Scientist: This site, on a Bacteroidota response regulator transcription factor, mixes greasy helical surface with charged side chains and exposed loop backbone. How does a small binder cover the first while satisfying the polar groups?

The target is: MSDTPRASGLRILIVEDHDDFRHRLSALLSSYPEFSVRAVSDAQSALRAFEVGMHEVVIMDINLQPATGQGSSSFESMNGIACTRAIKQKHPEVQVLICTVHEDEERIFEALKAGASGYILKRAPLPELIEAIRQVHRGESPMTGTIARKVVSSFQAKPLQCGEKLTTQEQKVLDLLAEGLKAREIAEKLFISITTVRSHVRGIYEKLQVQNRVEMLKKTGRVR

The starting minibinder is: MSEEEELLQERRDFLRGYRRSLEYYIRSGRATRELLEFFERIRKGVLLYIRRSLREARRRAARQ

A model of the two together, with the target as the first chain:
């Protein structure tokens, strides 16, 4: 039976794989008359939720298990950051608020690069989470204080490195160029043809938008 | 150093580092729209946190 959407209040989607926390958070947020809450347990369900209705704020856990239940602890298998990216690509107007136990810099920056509008720790007091929901809806970028301090620290020593990625092979070639090796020496060391080395060097220069080794070393902070 | 003075120093240090990082990507030709939006989210988040913290620090100082 189809129904006409009845938008009332702020439409929130909770994406959280732990049943107890998901149910308690959903019940709590639903107790606020200004919120209209839906909760799902995985990234695929979150994406499908946008097929049947719009959501204005998504509360996203980083650690989501794959829908099949197949466990993985590798960085590439974190579904919450990938889910954030997928949502923001299709629905740029949606605000994604990360709510997680993770406070390491790598996850913080990857979530923000994926388009997250804010980053709150699950241990934060509940009034902080409620206010963060309102803040992201207003276009602000709330962060738990611990998260904000880690972000500040990362800018104090060196420029933040978050640009285009060289391939693994390109990074190896770049490192050897920086050591002063010629193309033949690189080819011997990496067990590839000299033609392949030159192709990698060209790719590195294109990605860095430089024309010679001196410019490349300067741009990558490898000047001597 | 007072709590307020520490927060103001933290703001200055952050903005210096923020500007340095942003300039690095602009000069290298790698400042895509997505990267600029990422930088803006970071700036907004840190400055929001510091403004709230300053307000709270000033209230604590006024209460004795």
């Amino acid at each position: 039976m189809s129904d006409t959407p009845r938008a009332s209040g702020l439409r929130i989607l909770i994406v959280e794989d732990h049943d107890d926390f998901r149910h308690r958070l959903s019940a709590l947020l639903s107790s606020y008359p200004e919120f209209s809450v839906r909760a799902v347990s995985d990234a695929q369900s979150a994406l499908r939720a946008f097929e049947v209705g719009m959501h204005e704020v998504v509360i996203m856990d980083i650690n989501l298990q794959p829908a099949t239940g197949q466990g993985s602890s590798s960085f590439e298998s974190m579904n919450g950051i990938a889910c954030t990216r997928a949502i923001k690509q299709k629905h740029p107007e949606v605000q994604v608020l990360i709510c997680t136990v993770h406070e390491d810099e790598e996850r913080i920056f990857e979530a923000l690069k994926a388009g997250a509008s804010g980053y709150i720790l699950k241990r934060a007091p509940l009034p902080e989470l409620i206010e963060a929901i309102r803040q992201v809806h207003r276009g602000e970028s709330p962060m738990t204080g611990t998260i904000a301090r880690k972000v500040v620290s990362s800018f104090q020593a060196k420029p933040l490195q978050c640009g285009e990625k060289l391939t693994t092979q390109e990074q190896k070639v770049l490192d050897l160029l920086a050591e002063g090796l010629k193309a033949r020496e690189i080819a011997e060391k990496l067990f590839i043809s000299i033609t392949t080395v030159r192709s990698h060097v060209r790719g590195i220069y294109e990605k860095l938008q430089v024309q010679n080794r001196v410019e490349m070393l300067k741009k990558t902070g490898r000047v001597r | 150093m007072s709590e307020e003075e520490e927060l103001l120093q933290e703001r200055r240090d952050f903005l210096r580092g923020y500007r340095r990082s942003l300039e690095y990507y602009i000069r290298s030709g790698r400042a895509t729209r997505e990267l600029l939006e990422f930088f803006e989210r970071i700036r907004k988040g840190v400055l929001l946190y510091i403004r709230r913290s300053l307000r709270e620090a000033r209230r604590r100082a006024a209460r004795q």

Colleague: It begins with two helices laid against target F109, L112, V151, V152 and F155, with polar contacts around them. All structures and effects here are a model's assessment of the interface, not measurements. Replacements are always in the binder, and each round is compared with the reference, the best design so far.

Scientist: Is Y25->L, in the first helix, a poorer binder than the start?

Colleague: No, it is predicted to be about equivalent, so the start remains the reference. Y25 hydrogen-bonds to the backbone of target L160, C162 and G163, while leucine makes no lasting contact. Those loop bonds seem dispensable, perhaps because water can replace them.

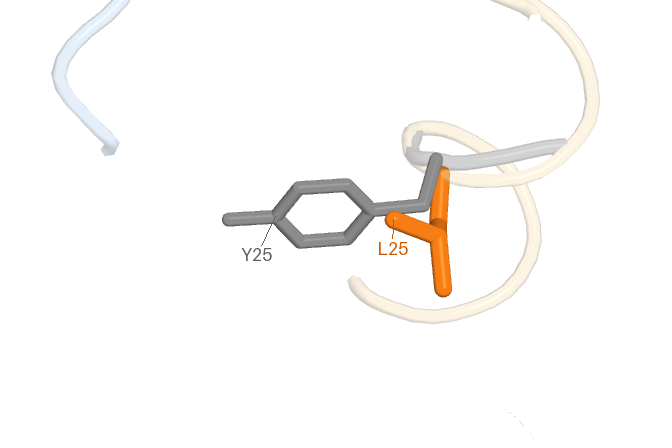
Y25->L, with no target residue near enough to draw; close-ups show old side chains in gray, new ones in orange and target residues in blue. Dashes in these pictures mark polar contacts in a single prediction; the description keeps to bonds found in a majority of the models.

Scientist: Does I50->F, in the second helix, give better affinity?

Colleague: Yes, better predicted affinity, and it becomes the reference. Isoleucine has no steady contact, whereas the longer phenylalanine reaches target V152. Covering that nonpolar side chain plausibly outweighs the contacts that binder E10, R20 and Y25 lose.

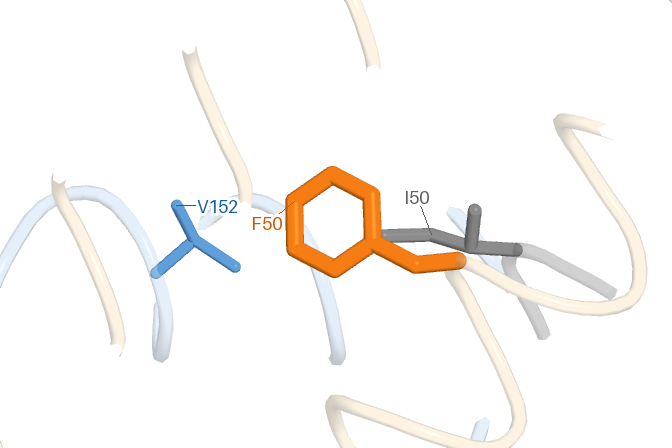
I50->F beside target V152.

Scientist: Is G17->L, in the first helix, an improvement or a regression?

Colleague: A large predicted regression. Glycine only grazes target F155 and P159, while leucine rests against F155 and Q156. Added contact is no benefit here, possibly because the helix needs to sit close and a side chain props it away.

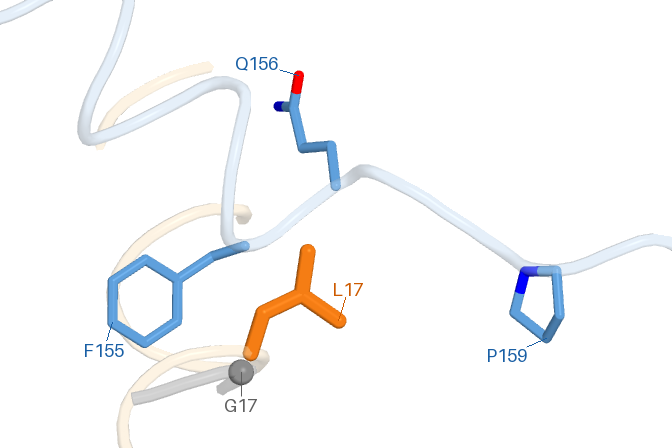
G17->L with target F155, Q156 and P159.

Scientist: Is the variant with E10->M, G45->D and L48->Y a poorer binder?

Colleague: Yes, far poorer in the prediction, with no reliable placement on the target. In the reference, E10 brushes target Q156, G45 lies by S141 and M143, and L48 leans on P142. This round cannot separate the three replacements.

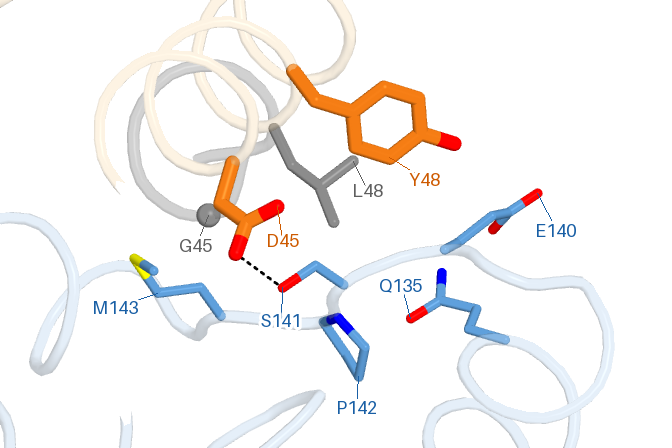
L48->Y and G45->D with target Q135, E140, S141, P142 and M143.

Scientist: Does L48->R alone give better affinity?

Colleague: No, much poorer predicted affinity. Arginine trades leucine's contact with target P142 for Q135 and a salt bridge with E140, and the binder shifts. An exposed ion pair apparently cannot make up for nonpolar packing on the proline ring.

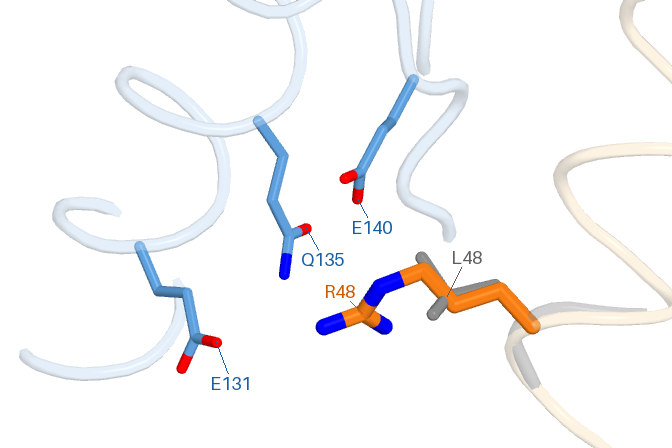
L48->R with target E131, Q135 and E140, the old binder overlaid on the new pose.

Scientist: Which way does F14->M, in the first helix, take binding?

Colleague: It is a large computed regression. Methionine still touches target V152 and F155, but binder V46, L48 and Y49 each lose a contact, although E10 gains one. The rigid ring may help seat the second helix in a way a flexible chain cannot.

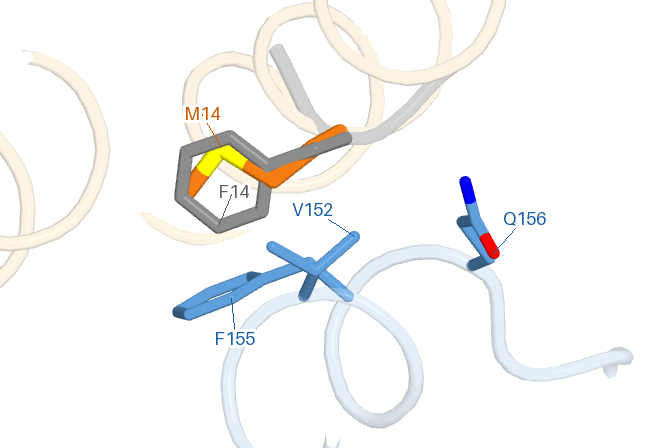
F14->M with target V152, F155 and Q156.

Scientist: Do E10->Q, Y18->V and R51->E together make a poorer binder?

Colleague: Yes, it is predicted to be poorer. Q10 has no steady partner, V18 still meets target F155, and binder I42 loses target V151. Reversing the charge at 51 removes a salt bridge with target E140. That or the smaller residue at 18 could contribute, but neither is isolated.

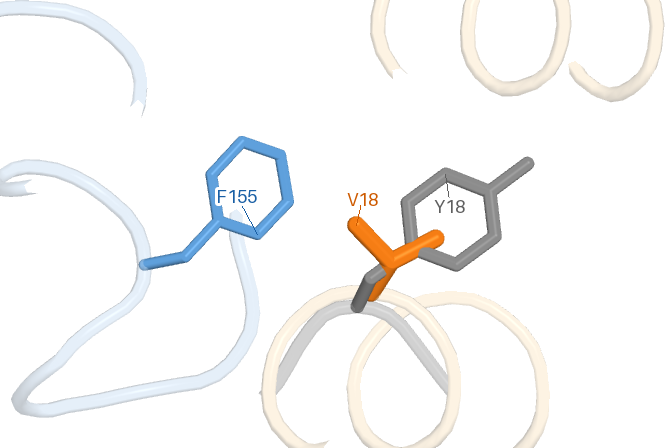
Y18->V beside target F155.

Scientist: Does combining Y24->I, F38->W and R41->L raise affinity?

Colleague: No, predicted affinity falls sharply. Position 24 has no steady contact either way. W38 keeps target F109, L112 and K113 and adds a backbone hydrogen bond to F109. However, L41 cannot make arginine's bond to the L112 backbone, and binder I42 loses L112 too. The cause could be crowding, the missing donor, or both.

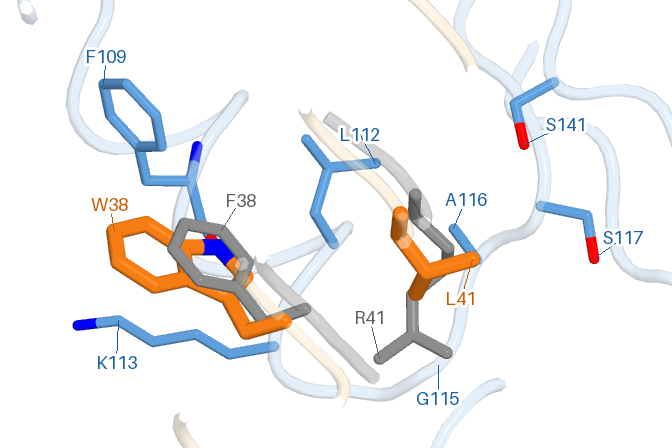
F38->W and R41->L with target F109, L112, K113, G115, A116 and S141.

Scientist: Is V46->K, in the second helix, a gain or a loss?

Colleague: A large predicted loss, leaving no dependable pose. Valine nestles against target V151 and V152. Lysine would probably have to bury its charge among those nonpolar groups, which is costly without a partner.

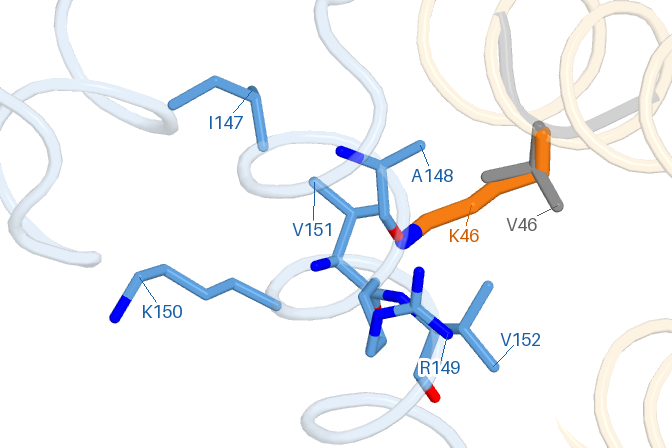
V46->K overlaid on the earlier pose, with target A148, R149, V151 and V152.

Scientist: Is G45->D by itself a poorer binder?

Colleague: Yes, far poorer by prediction, and the model cannot place it confidently. Glycine just brushes target S141 and M143, likely leaving little room for a charged side chain. This replacement could suffice to explain the earlier triple containing it.

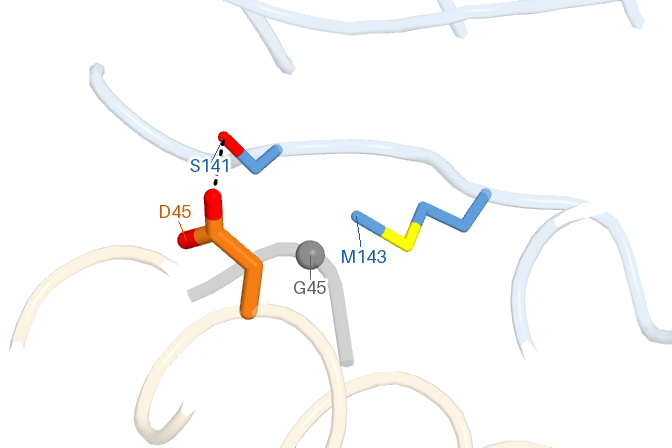
G45->D with target S141 and M143.

Scientist: Do R16->S, Y18->W and L35->I give better affinity?

Colleague: Yes, better computed affinity, and all three join F50 in the reference. Positions 16 and 35 have no steady target contact before or after. W18 lies on target F155 as tyrosine does, and its broader ring may cover more, but the contacts don't establish which replacement helps.

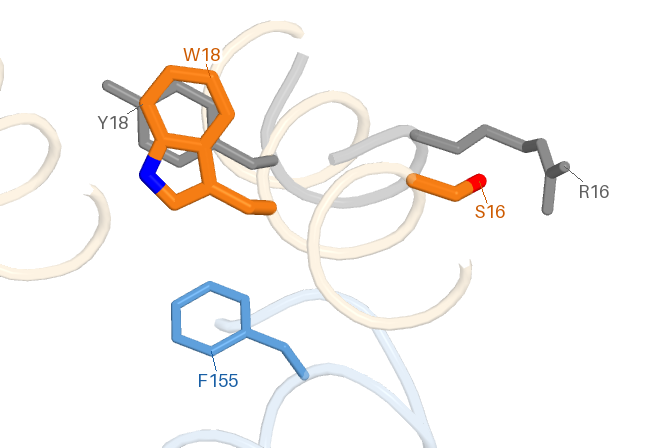
Y18->W and R16->S, with target F155.

Scientist: Are G17->V, S28->L and R52->F an improvement or a regression?

Colleague: A large predicted regression. V17 skims target F155 and A157, position 28 stays out of contact, and F52 loses arginine's light touch on M143. The binder shifts and its I42 loses target L112. This fits crowding at 17, without proving it.

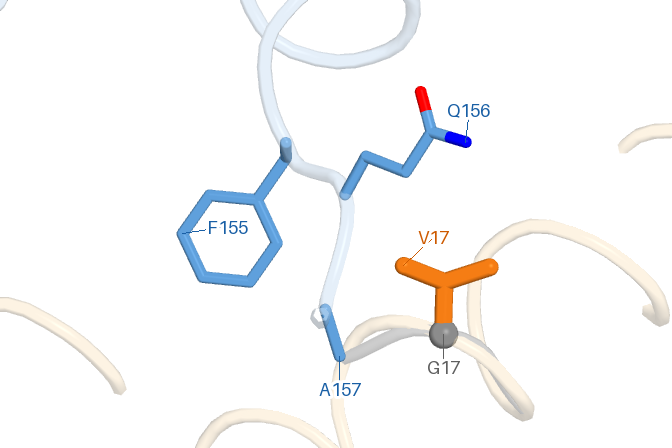
G17->V with target F155, Q156 and A157, the old binder overlaid on the new pose.

Scientist: Is the variant with E10->A, F38->Y and G45->L a poorer binder?

Colleague: Yes, it is expected to be far poorer, with no trustworthy pose. Alanine cannot keep E10's current salt bridge with target R149, tyrosine brings a hydroxyl to the ring facing F109 and L112, and leucine adds bulk beside S141. Glycine's loss is a suspect, given the aspartate result.

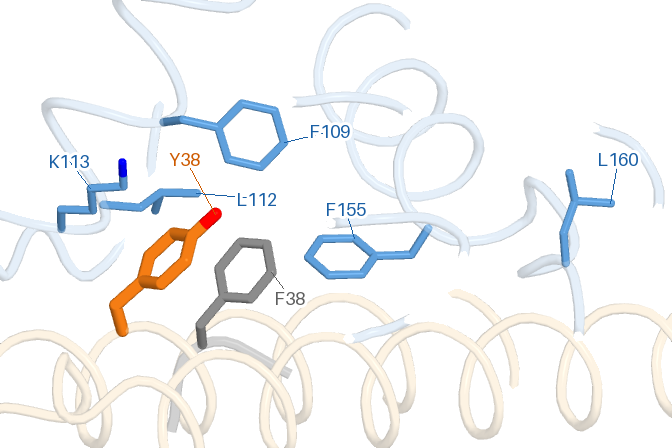
F38->Y with target F109, L112, K113, F155 and L160.

Scientist: Do E10->K, R41->K and L48->N improve affinity?

Colleague: No, modelled affinity is much poorer. K10 loses the salt bridge with target R149, K41 bonds to the backbone of G115 and A116 instead of L112, and N48 leaves P142. The binder moves, and its Y49 loses a hydrogen bond to R149. The blame cannot be divided.

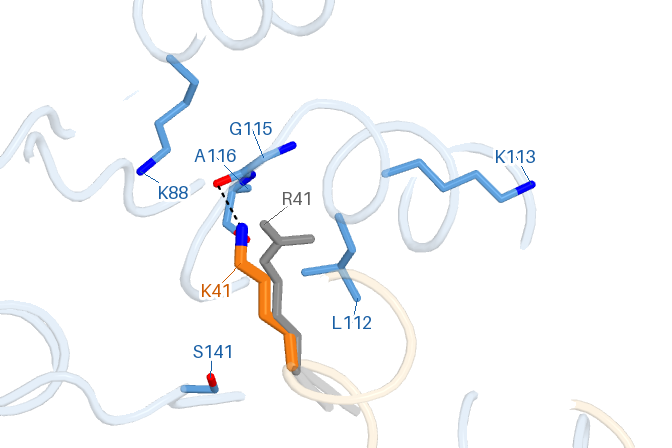
R41->K with target L112, K113, G115 and A116.

Scientist: Do L48->M, R51->V and R52->I move binding forward or back?

Colleague: Back, in the prediction. Methionine lets go of target P142, and the arginines' faint contacts with E140 and M143 disappear. The pose shifts, with binder R41 gaining a bond to the target A116 backbone. Being nonpolar may not be enough at 48, though the other replacements cloud that reading.

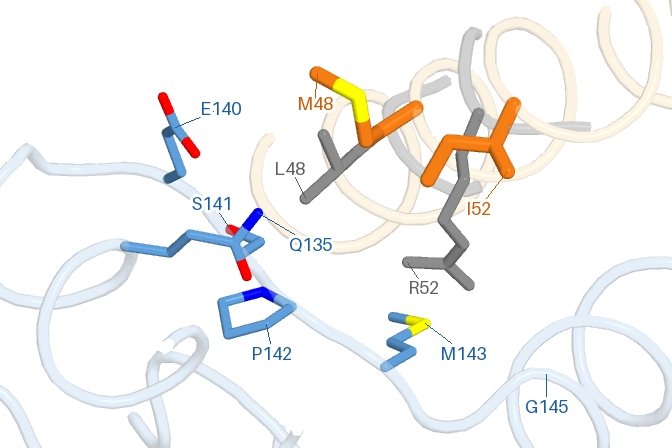
L48->M and R52->I with target E140, P142 and M143.

Scientist: Do S21->N, R41->L and L48->P make a poorer binder?

Colleague: Yes, a far poorer predicted binder, with no settled pose. In the reference, S21 fits against target F155 and bonds to the L160 backbone, R41 bonds to L112, and L48 covers P142. All three are put at risk, and proline may also distort the second helix.

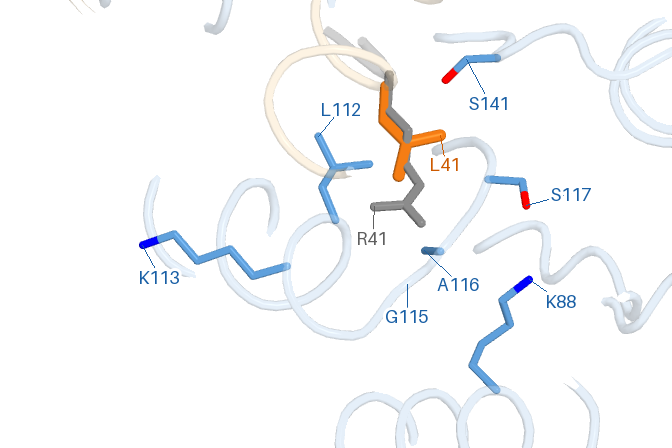
R41->L with target L112, K113, G115 and A116.

Scientist: Do G17->D, Y25->D and G29->A give better affinity?

Colleague: No, far poorer predicted affinity, and the placement is uncertain. Aspartates replace the glycine by target F155 and the ring on C162, while G29, in the binder's loop, has no steady contact to lose. Since leucine is tolerated at 25, position 17 is a reasonable suspect, though charge at 25 could also matter.

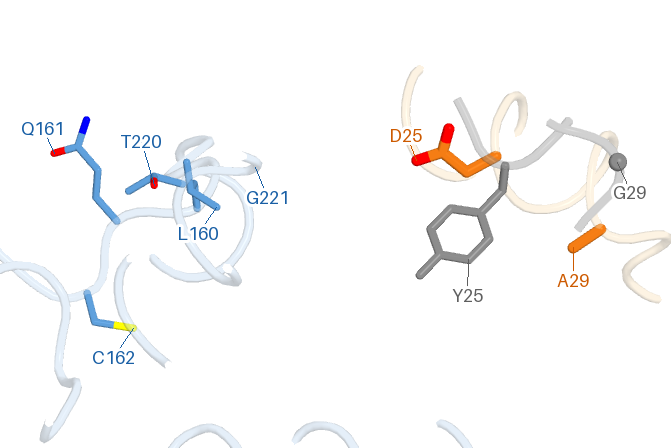
Y25->D and G29->A with target L160, Q161 and C162.

Scientist: Which design comes out best overall?

Colleague: The one carrying I50->F, R16->S, Y18->W and L35->I. It is predicted to bind far better than the start, with a confidently modelled interface.

Its sequence is: MSEEEELLQERRDFLSGWRRSLEYYIRSGRATREILEFFERIRKGVLLYFRRSLREARRRAARQ

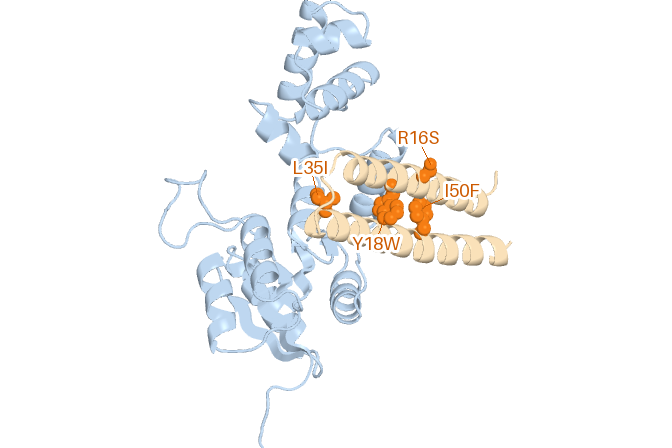
The final complex, with the target pale blue, the binder pale orange and side chains that differ from the start as orange spheres.

Scientist: So what does this target want from a binder?

Colleague: The predictions favor aromatic and aliphatic cover over target V151, V152 and F155, supplied by binder F14, W18, F39, I42, V46 and F50. Binder F38 and I42 cover target F109 and L112, and L48 covers P142. The best evidence, from single replacements, supports phenylalanine at 14 and 50, valine at 46, leucine at 48 and glycine at 17 and 45.

Around that core, binder S21, R41 and K44 bond to target backbone, and E10 and Y49 engage target R149, though none is tested alone. Binder position 25 is more forgiving. The predictions argue against filling the glycine positions, putting positive charge at 46, or trading nonpolar packing at 48 for a salt bridge.